# Mutating a minibinder against a bacterial HNH domain-containing protein

The target was a bacterial HNH domain-containing protein, possibly a single domain of it.

Target sequence: MAKRKKSLKTKLKIKAITLAKLRAKERDGYICQKCDKEVSGRNCHGSHVIPVSQDGRLACDVLNIKAMCTHCHMFWWHKDPLAAQPWFKSKFPERWKYLQKERINNLKKGAIQISFYEQILEELDT

Starting minibinder, 66 residues: MVKTLERIEEEHSDKRNFRALRKALLRFNWQRADHFPEFYAKARESKSFDEVLKVLREGIEKVKKQ

Predicted structure:
Amino acid sequence: MAKRKKSLKTKLKIKAITLAKLRAKERDGYICQKCDKEVSGRNCHGSHVIPVSQDGRLACDVLNIKAMCTHCHMFWWHKDPLAAQPWFKSKFPERWKYLQKERINNLKKGAIQISFYEQILEELDT
Amino acid sequence: MVKTLERIEEEHSDKRNFRALRKALLRFNWQRADHFPEFYAKARESKSFDEVLKVLREGIEKVKKQ
């Protein structure tokens, strides 16, 4: 079966999200923000607070991402959002306020352009 | 925290490099995730050295009042 070529925009989006997850893990010291265990490799997840499906701009925002171990990410964050979302609000109230404001502001914006992802990649580059 | 922000200001005040100061302020925020998210957005939107310096100084003043 012939391989379909991903658009440049999609390639840059993937790169931006991947880099933002890396920066969030570094910020969190590779410690699960729920259970406080040290995590490494594939056990360390860059877990989004506002889902990618709800806001593609926040998908690349380091403040929208937290380090979580596989257990907390898969079996708590995703399985019990009614408990998990208020937990985040309680633990990170200023990040919560920022994310709610940005999510609403982003609803007013048009389609995400390639230049947005290019800017994110430049901002997150060390 | 105030010391770190003041060091960022000191390191950039002589050369006045917009992109360097902006990146430093953005990096401070995402390395310390929970302290200045509103200033993260302002720094990201800044288009000149003076704009991003104003954001940094507002951040310093907010921390001093806490």

All structures and binding effects described here were predicted by computation, and none was measured in an experiment.

## Y40→L

The first variant carried Y40→L in the binder's third helix, and it ranked worse than the starting design. Leucine kept the position hydrophobic but gave up the aromatic ring and its hydroxyl. Neither design could be placed reliably on the target, so the loss could not be traced to a contact.

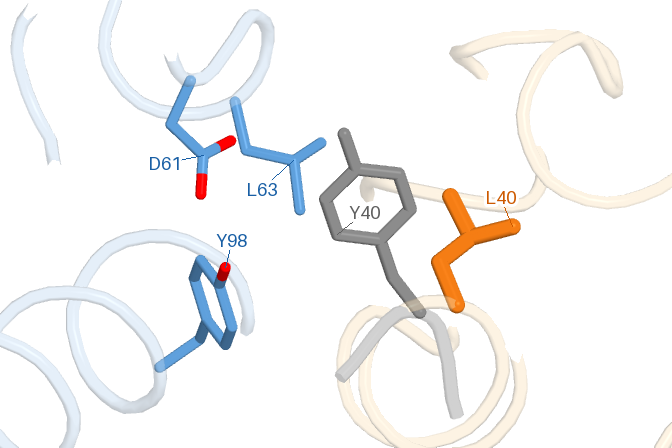
Binder Y40→L, with the old side chain in gray, the new one in orange, and target D61, L63 and Y98 in blue. Only one of the repeated predictions is pictured each time, with dashes for its possible hydrogen bonds; some don't hold up in repeat predictions, and the text doesn't count them.

## K23→D and E38→V

Pairing K23→D in the binder's second helix with E38→V in its third had a negative predicted effect. One mutation reversed a charge, and the other replaced an acid with a β-branched residue less suited to a helix. With no dependable model of the complex, neither could be singled out, and both were dropped.

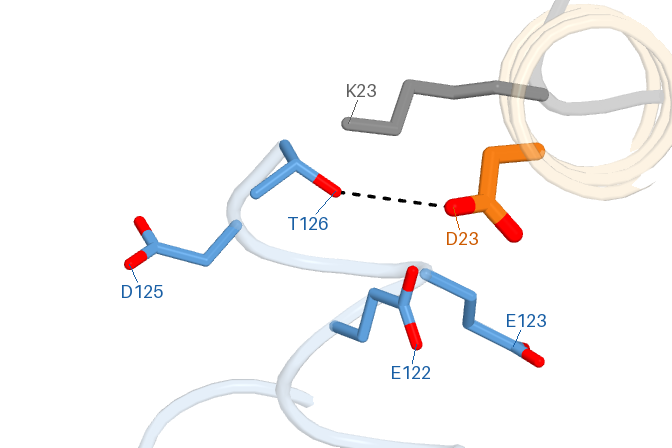
Binder K23→D beside target E122, E123, D125 and T126.

## W30→E

W30→E, in the binder's second helix, left the ranking about where it was. Exchanging a large aromatic ring for a carboxylate was a drastic chemical change, but the binder's placement was uncertain before and after, so the tie said little about the position. The starting design was kept.

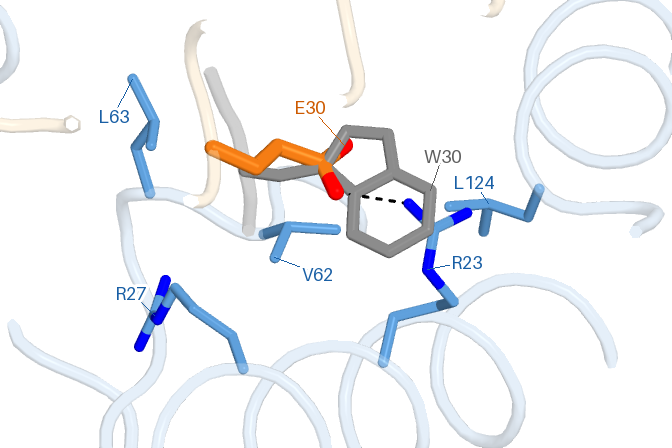
Binder W30→E with target R23, R27, V62, L63 and L124.

## P37→R

The calculation disfavored P37→R, which put a long, positively charged side chain in place of a compact ring in the binder's third helix. There was again no trustworthy binding geometry to explain the result, and the starting sequence remained the best design so far.

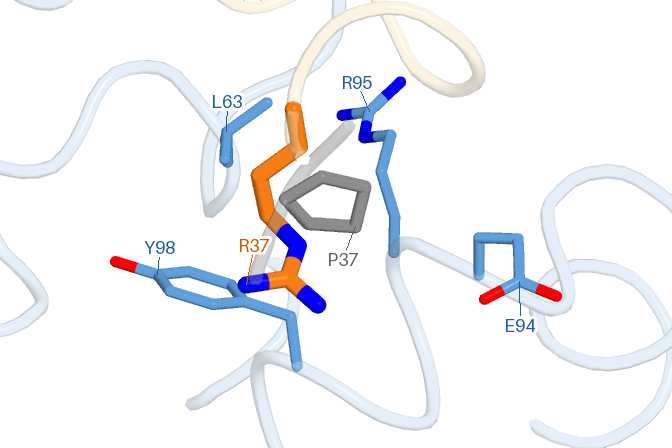
Binder P37→R near target L63, E94, R95 and Y98.

## A41→G and E45→R

A variant combining A41→G and E45→R, both in the binder's third helix, ranked better and became the best design so far. The binder now had a well-defined position on the target. Its R45 formed a salt bridge with target E102, although it also lay near the like charge of target K101, while its G41 only grazed target Y98.

The charge reversal may have turned repulsion from target E102 into attraction, and losing a methyl group may have let the helix approach target Y98. The two mutations were not tested separately, and both were carried forward.

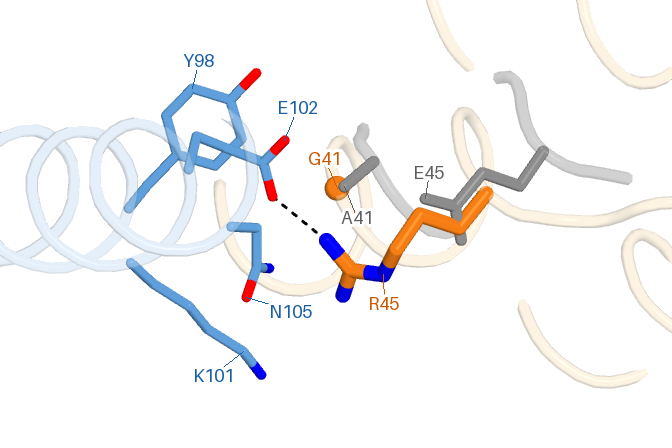
Binder A41→G and E45→R with target Y98, K101, E102 and N105.

## P37→K

P37→K in the binder's third helix ranked far worse and was discarded. The proline had rested against target E94, R95 and Y98, whereas the lysine variant could no longer be positioned with confidence. A long cationic side chain was plausibly too large for this spot, or unwelcome beside target R95, which would also fit the earlier arginine result.

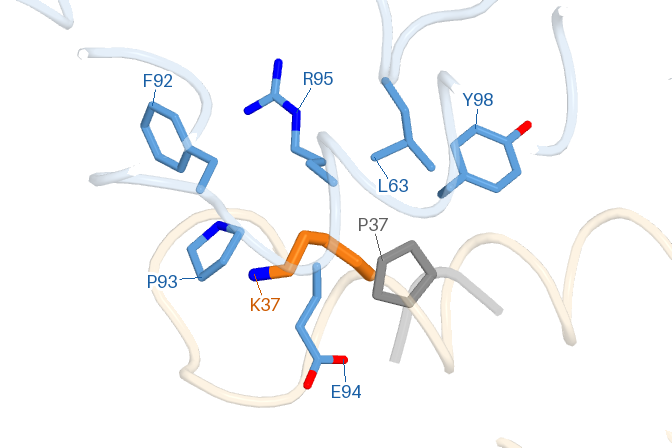
Binder P37→K among target L63, F92, P93, E94, R95 and Y98.

## W30→Y

The predicted effect of W30→Y in the binder's second helix was positive. Tyrosine lay against the same target residues as tryptophan had, R23, V62 and L124, while a salt bridge between binder R19 and target E122 disappeared. These contacts did not explain the gain, though the smaller ring may have fitted the largely hydrophobic patch more comfortably. Y30 joined the best design so far.

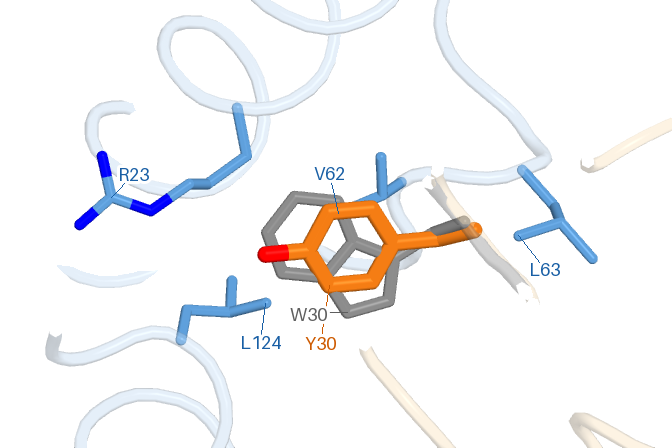
Binder W30→Y with target R23, V62, L63 and L124.

## G41→R

G41→R, in the binder's third helix, was strongly disfavored. Glycine had made only glancing contact with target Y98, and with arginine the model lost its defined binding arrangement. The helix probably passed too close to the target here to accommodate a large side chain, and the glycine stayed.

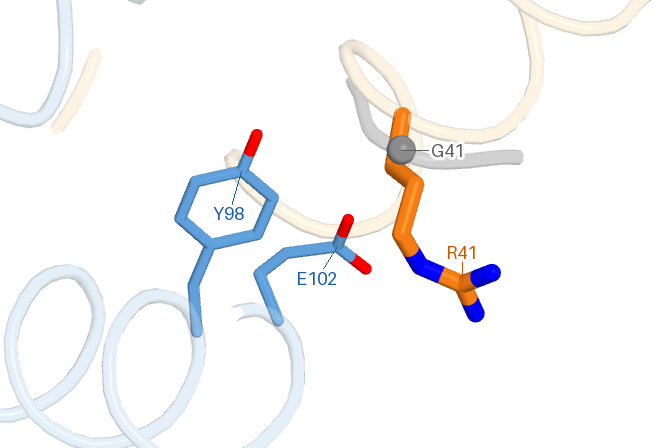
Binder G41→R near target Y98 and E102.

## R27→L and P37→I

With R27→L in its second helix and P37→I in its third, the binder ranked far worse. Binder R27 had merely brushed target T126, while binder P37 had sat against target E94, R95 and Y98. After the mutations, no reliable complex emerged. Crowding by the β-branched isoleucine would agree with the other bulky replacements at position 37, but the leucine could also have contributed. Neither was kept.

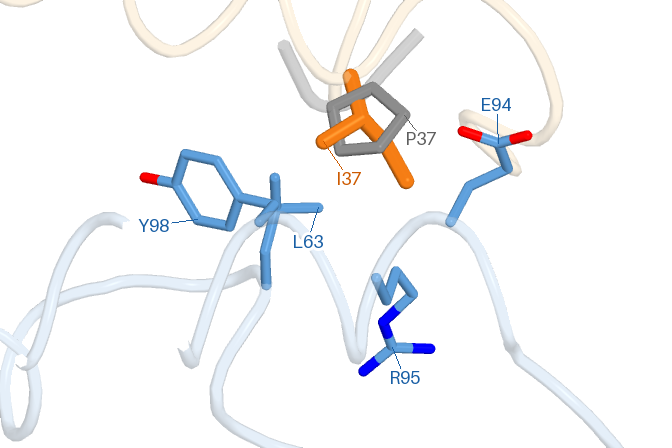
Binder P37→I with target L63, E94, R95 and Y98.

## K23→E

The charge reversal K23→E in the binder's second helix had a large negative predicted effect. Lysine had lain along target E123 and donated a hydrogen bond to the backbone of target D125, and the glutamate variant had no settled placement. A carboxylate could not supply that bond and was probably repelled by this acidic stretch, in keeping with the earlier variant containing K23→D. The mutation was dropped.

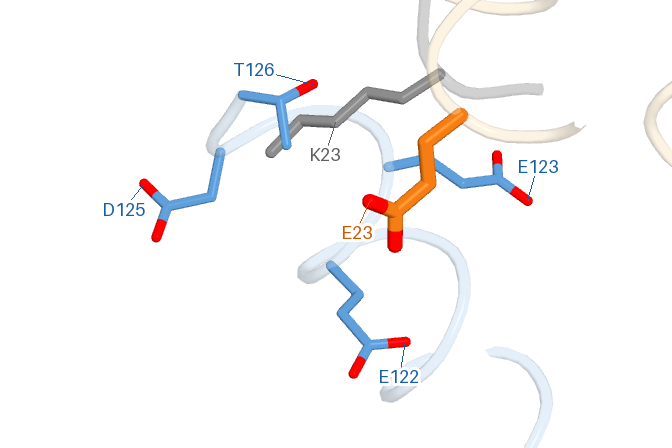
Binder K23→E beside target E122, E123, D125 and T126.

## K23→R

K23→R, at the same binder position, ranked worse than the best design so far. Arginine kept the contact with target E123 and made a salt bridge to target E122, and another bridge appeared between binder D34 and target R95. However, the hydrogen bond to the backbone of target D125 was lost. Positive charge alone was apparently not enough, and lysine, which was retained, may have been better shaped to reach that backbone.

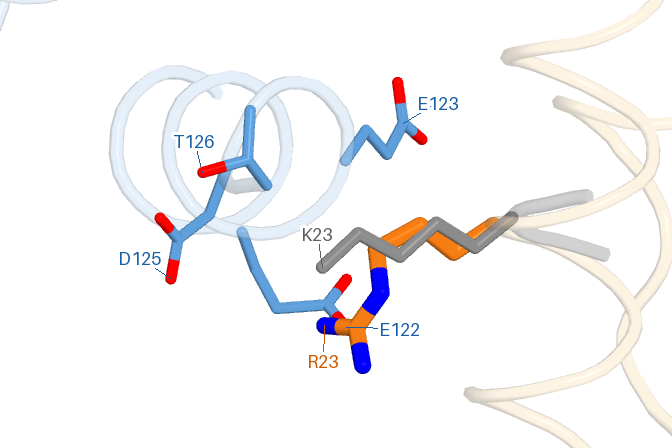
Binder K23→R with target E122, E123, D125 and T126.

## R16→G and S46→A

Two mutations in the binder's loops, R16→G and S46→A, were together disfavored and were not carried forward. Neither position made a persistent contact with the target before or after, so the interface offered no explanation. Greater loop flexibility, or the loss of a helix-capping serine, might have affected the binder's own fold.

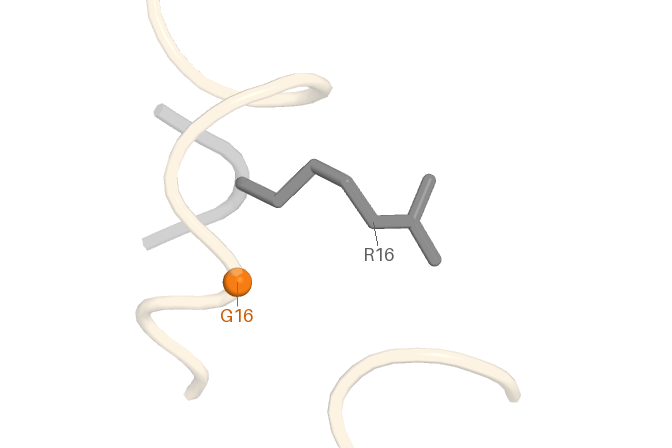
Binder R16→G, with no target residue close enough to be drawn.

## P37→A

P37→A in the binder's third helix ranked far better and gave a new best design so far. Alanine nestled against target E94, R95 and Y98, as proline had, and binder D34 gained a salt bridge with target R95. That bridge had also appeared in the disfavored K23→R variant, so it was no guarantee of improvement.

Arginine, lysine and isoleucine had all replaced this proline in variants that ranked worse. The likeliest reading was that the site needed a small residue, and that alanine met this limit while restoring the backbone NH and allowing a more regular helix.

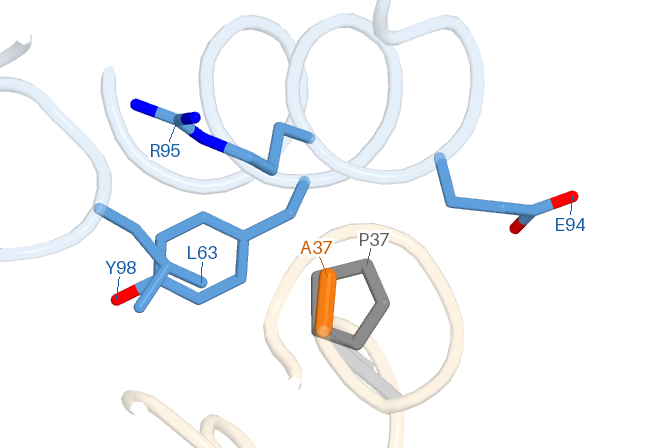
Binder P37→A near target L63, E94, R95 and Y98.

## Q31→M and H35→M

The calculation favored Q31→M in the binder's second helix together with H35→M in its third, and both were kept. Glutamine had scarcely reached target R27, whereas M31 packed against it, perhaps because a flexible nonpolar chain suited the arginine's aliphatic stem. Binder position 35 had no lasting target contact with either residue. The visible change was thus at position 31, but an effect of M35 on the binder's helix could not be excluded.

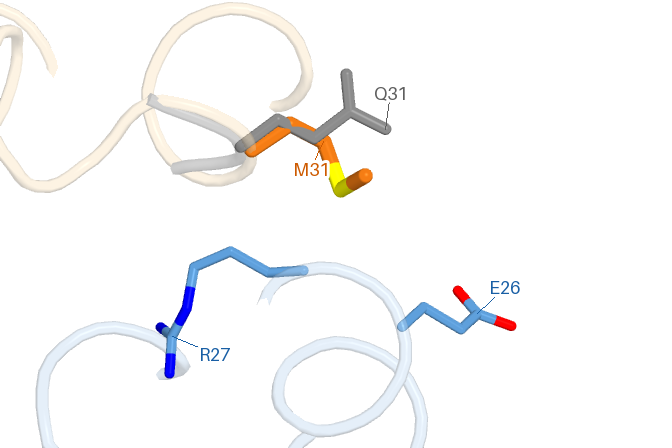
Binder Q31→M beside target E26 and R27.

## R22→H

The predicted effect of R22→H in the binder's second helix was roughly neutral. Histidine still leaned on target E123 but lacked arginine's salt bridge to it. Meanwhile, binder K23 gave up its packing against target E123 and paired with target E122, which may have compensated. The best design so far kept its arginine.

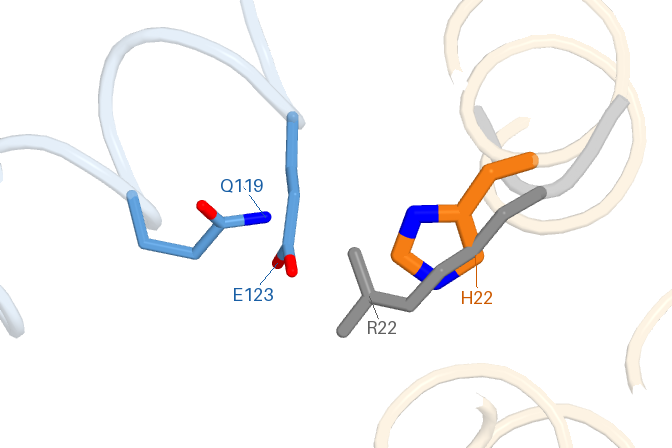
Binder R22→H with target Q119 and E123.

## A33→N and D34→I

The adjacent mutations A33→N and D34→I in the binder's third helix ranked far worse and were discarded. Alanine had been tucked against target L63 and R95; asparagine instead hydrogen-bonded to target R27 and R95 and lay against the former. Aspartate had contacted target F92 and formed the salt bridge with target R95; isoleucine lost both interactions and packed against target L63 and R95.

The new contacts apparently did not make up for the loss of a snug methyl group and a charge pair, although the cost could not be divided between the mutations.

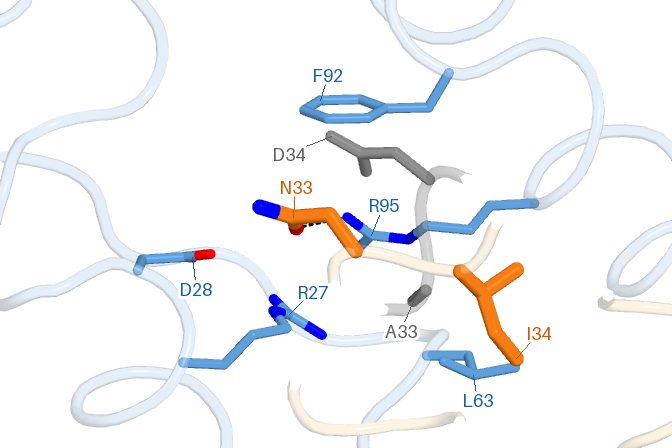
Binder A33→N and D34→I among target R27, D28, L63, F92 and R95.

## The best design overall

The best design carried W30→Y, Q31→M, H35→M, P37→A, A41→G and E45→R. It ranked far better than the start, and its interface was predicted with confidence.

Final sequence: MVKTLERIEEEHSDKRNFRALRKALLRFNYMRADMFAEFYGKARRSKSFDEVLKVLREGIEKVKKQ

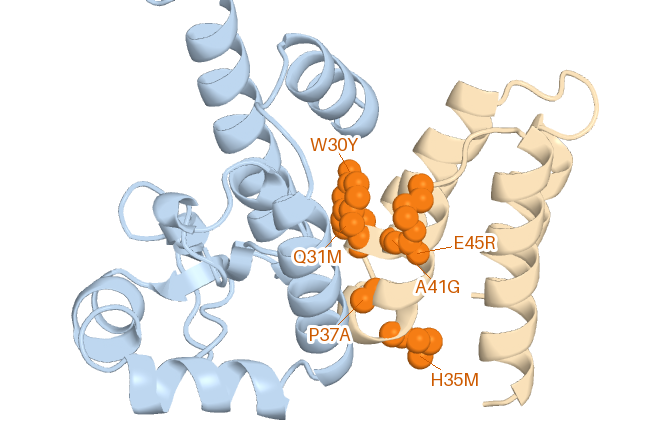
The whole final complex, with the target in pale blue, the binder in pale orange, and side chains that differ from the start as orange spheres.

## What this target wanted from a binder

The predictions favored an interface built on the binder's second and third helices, with positive side chains facing the target's acids. Binder R22 paired with target E123, binder R45 with target E102, and binder K23 hydrogen-bonded to the backbone of target E122 and D125. Binder R44 bridged target D61 and E123 and hydrogen-bonded to target Y98, while binder L26 rested on target E123, although neither R44 nor L26 was varied.

For packing, the favored design used aromatic rings at binder Y30, against target R23, V62 and L124, and at binder Y40, against target L63 and Y98, with binder M31 on target R27. Small binder residues were preferred around target R95 and Y98, most clearly alanine at 37, and more tentatively glycine at 41 and alanine at 33. Beside them, binder D34 supplied an acidic partner for target R95.

The changes to avoid in the binder, according to the predictions, were bulk at 37 or 41, an acid or even arginine at 23, leucine at 40, and the combined replacement of A33 and D34 with asparagine and isoleucine.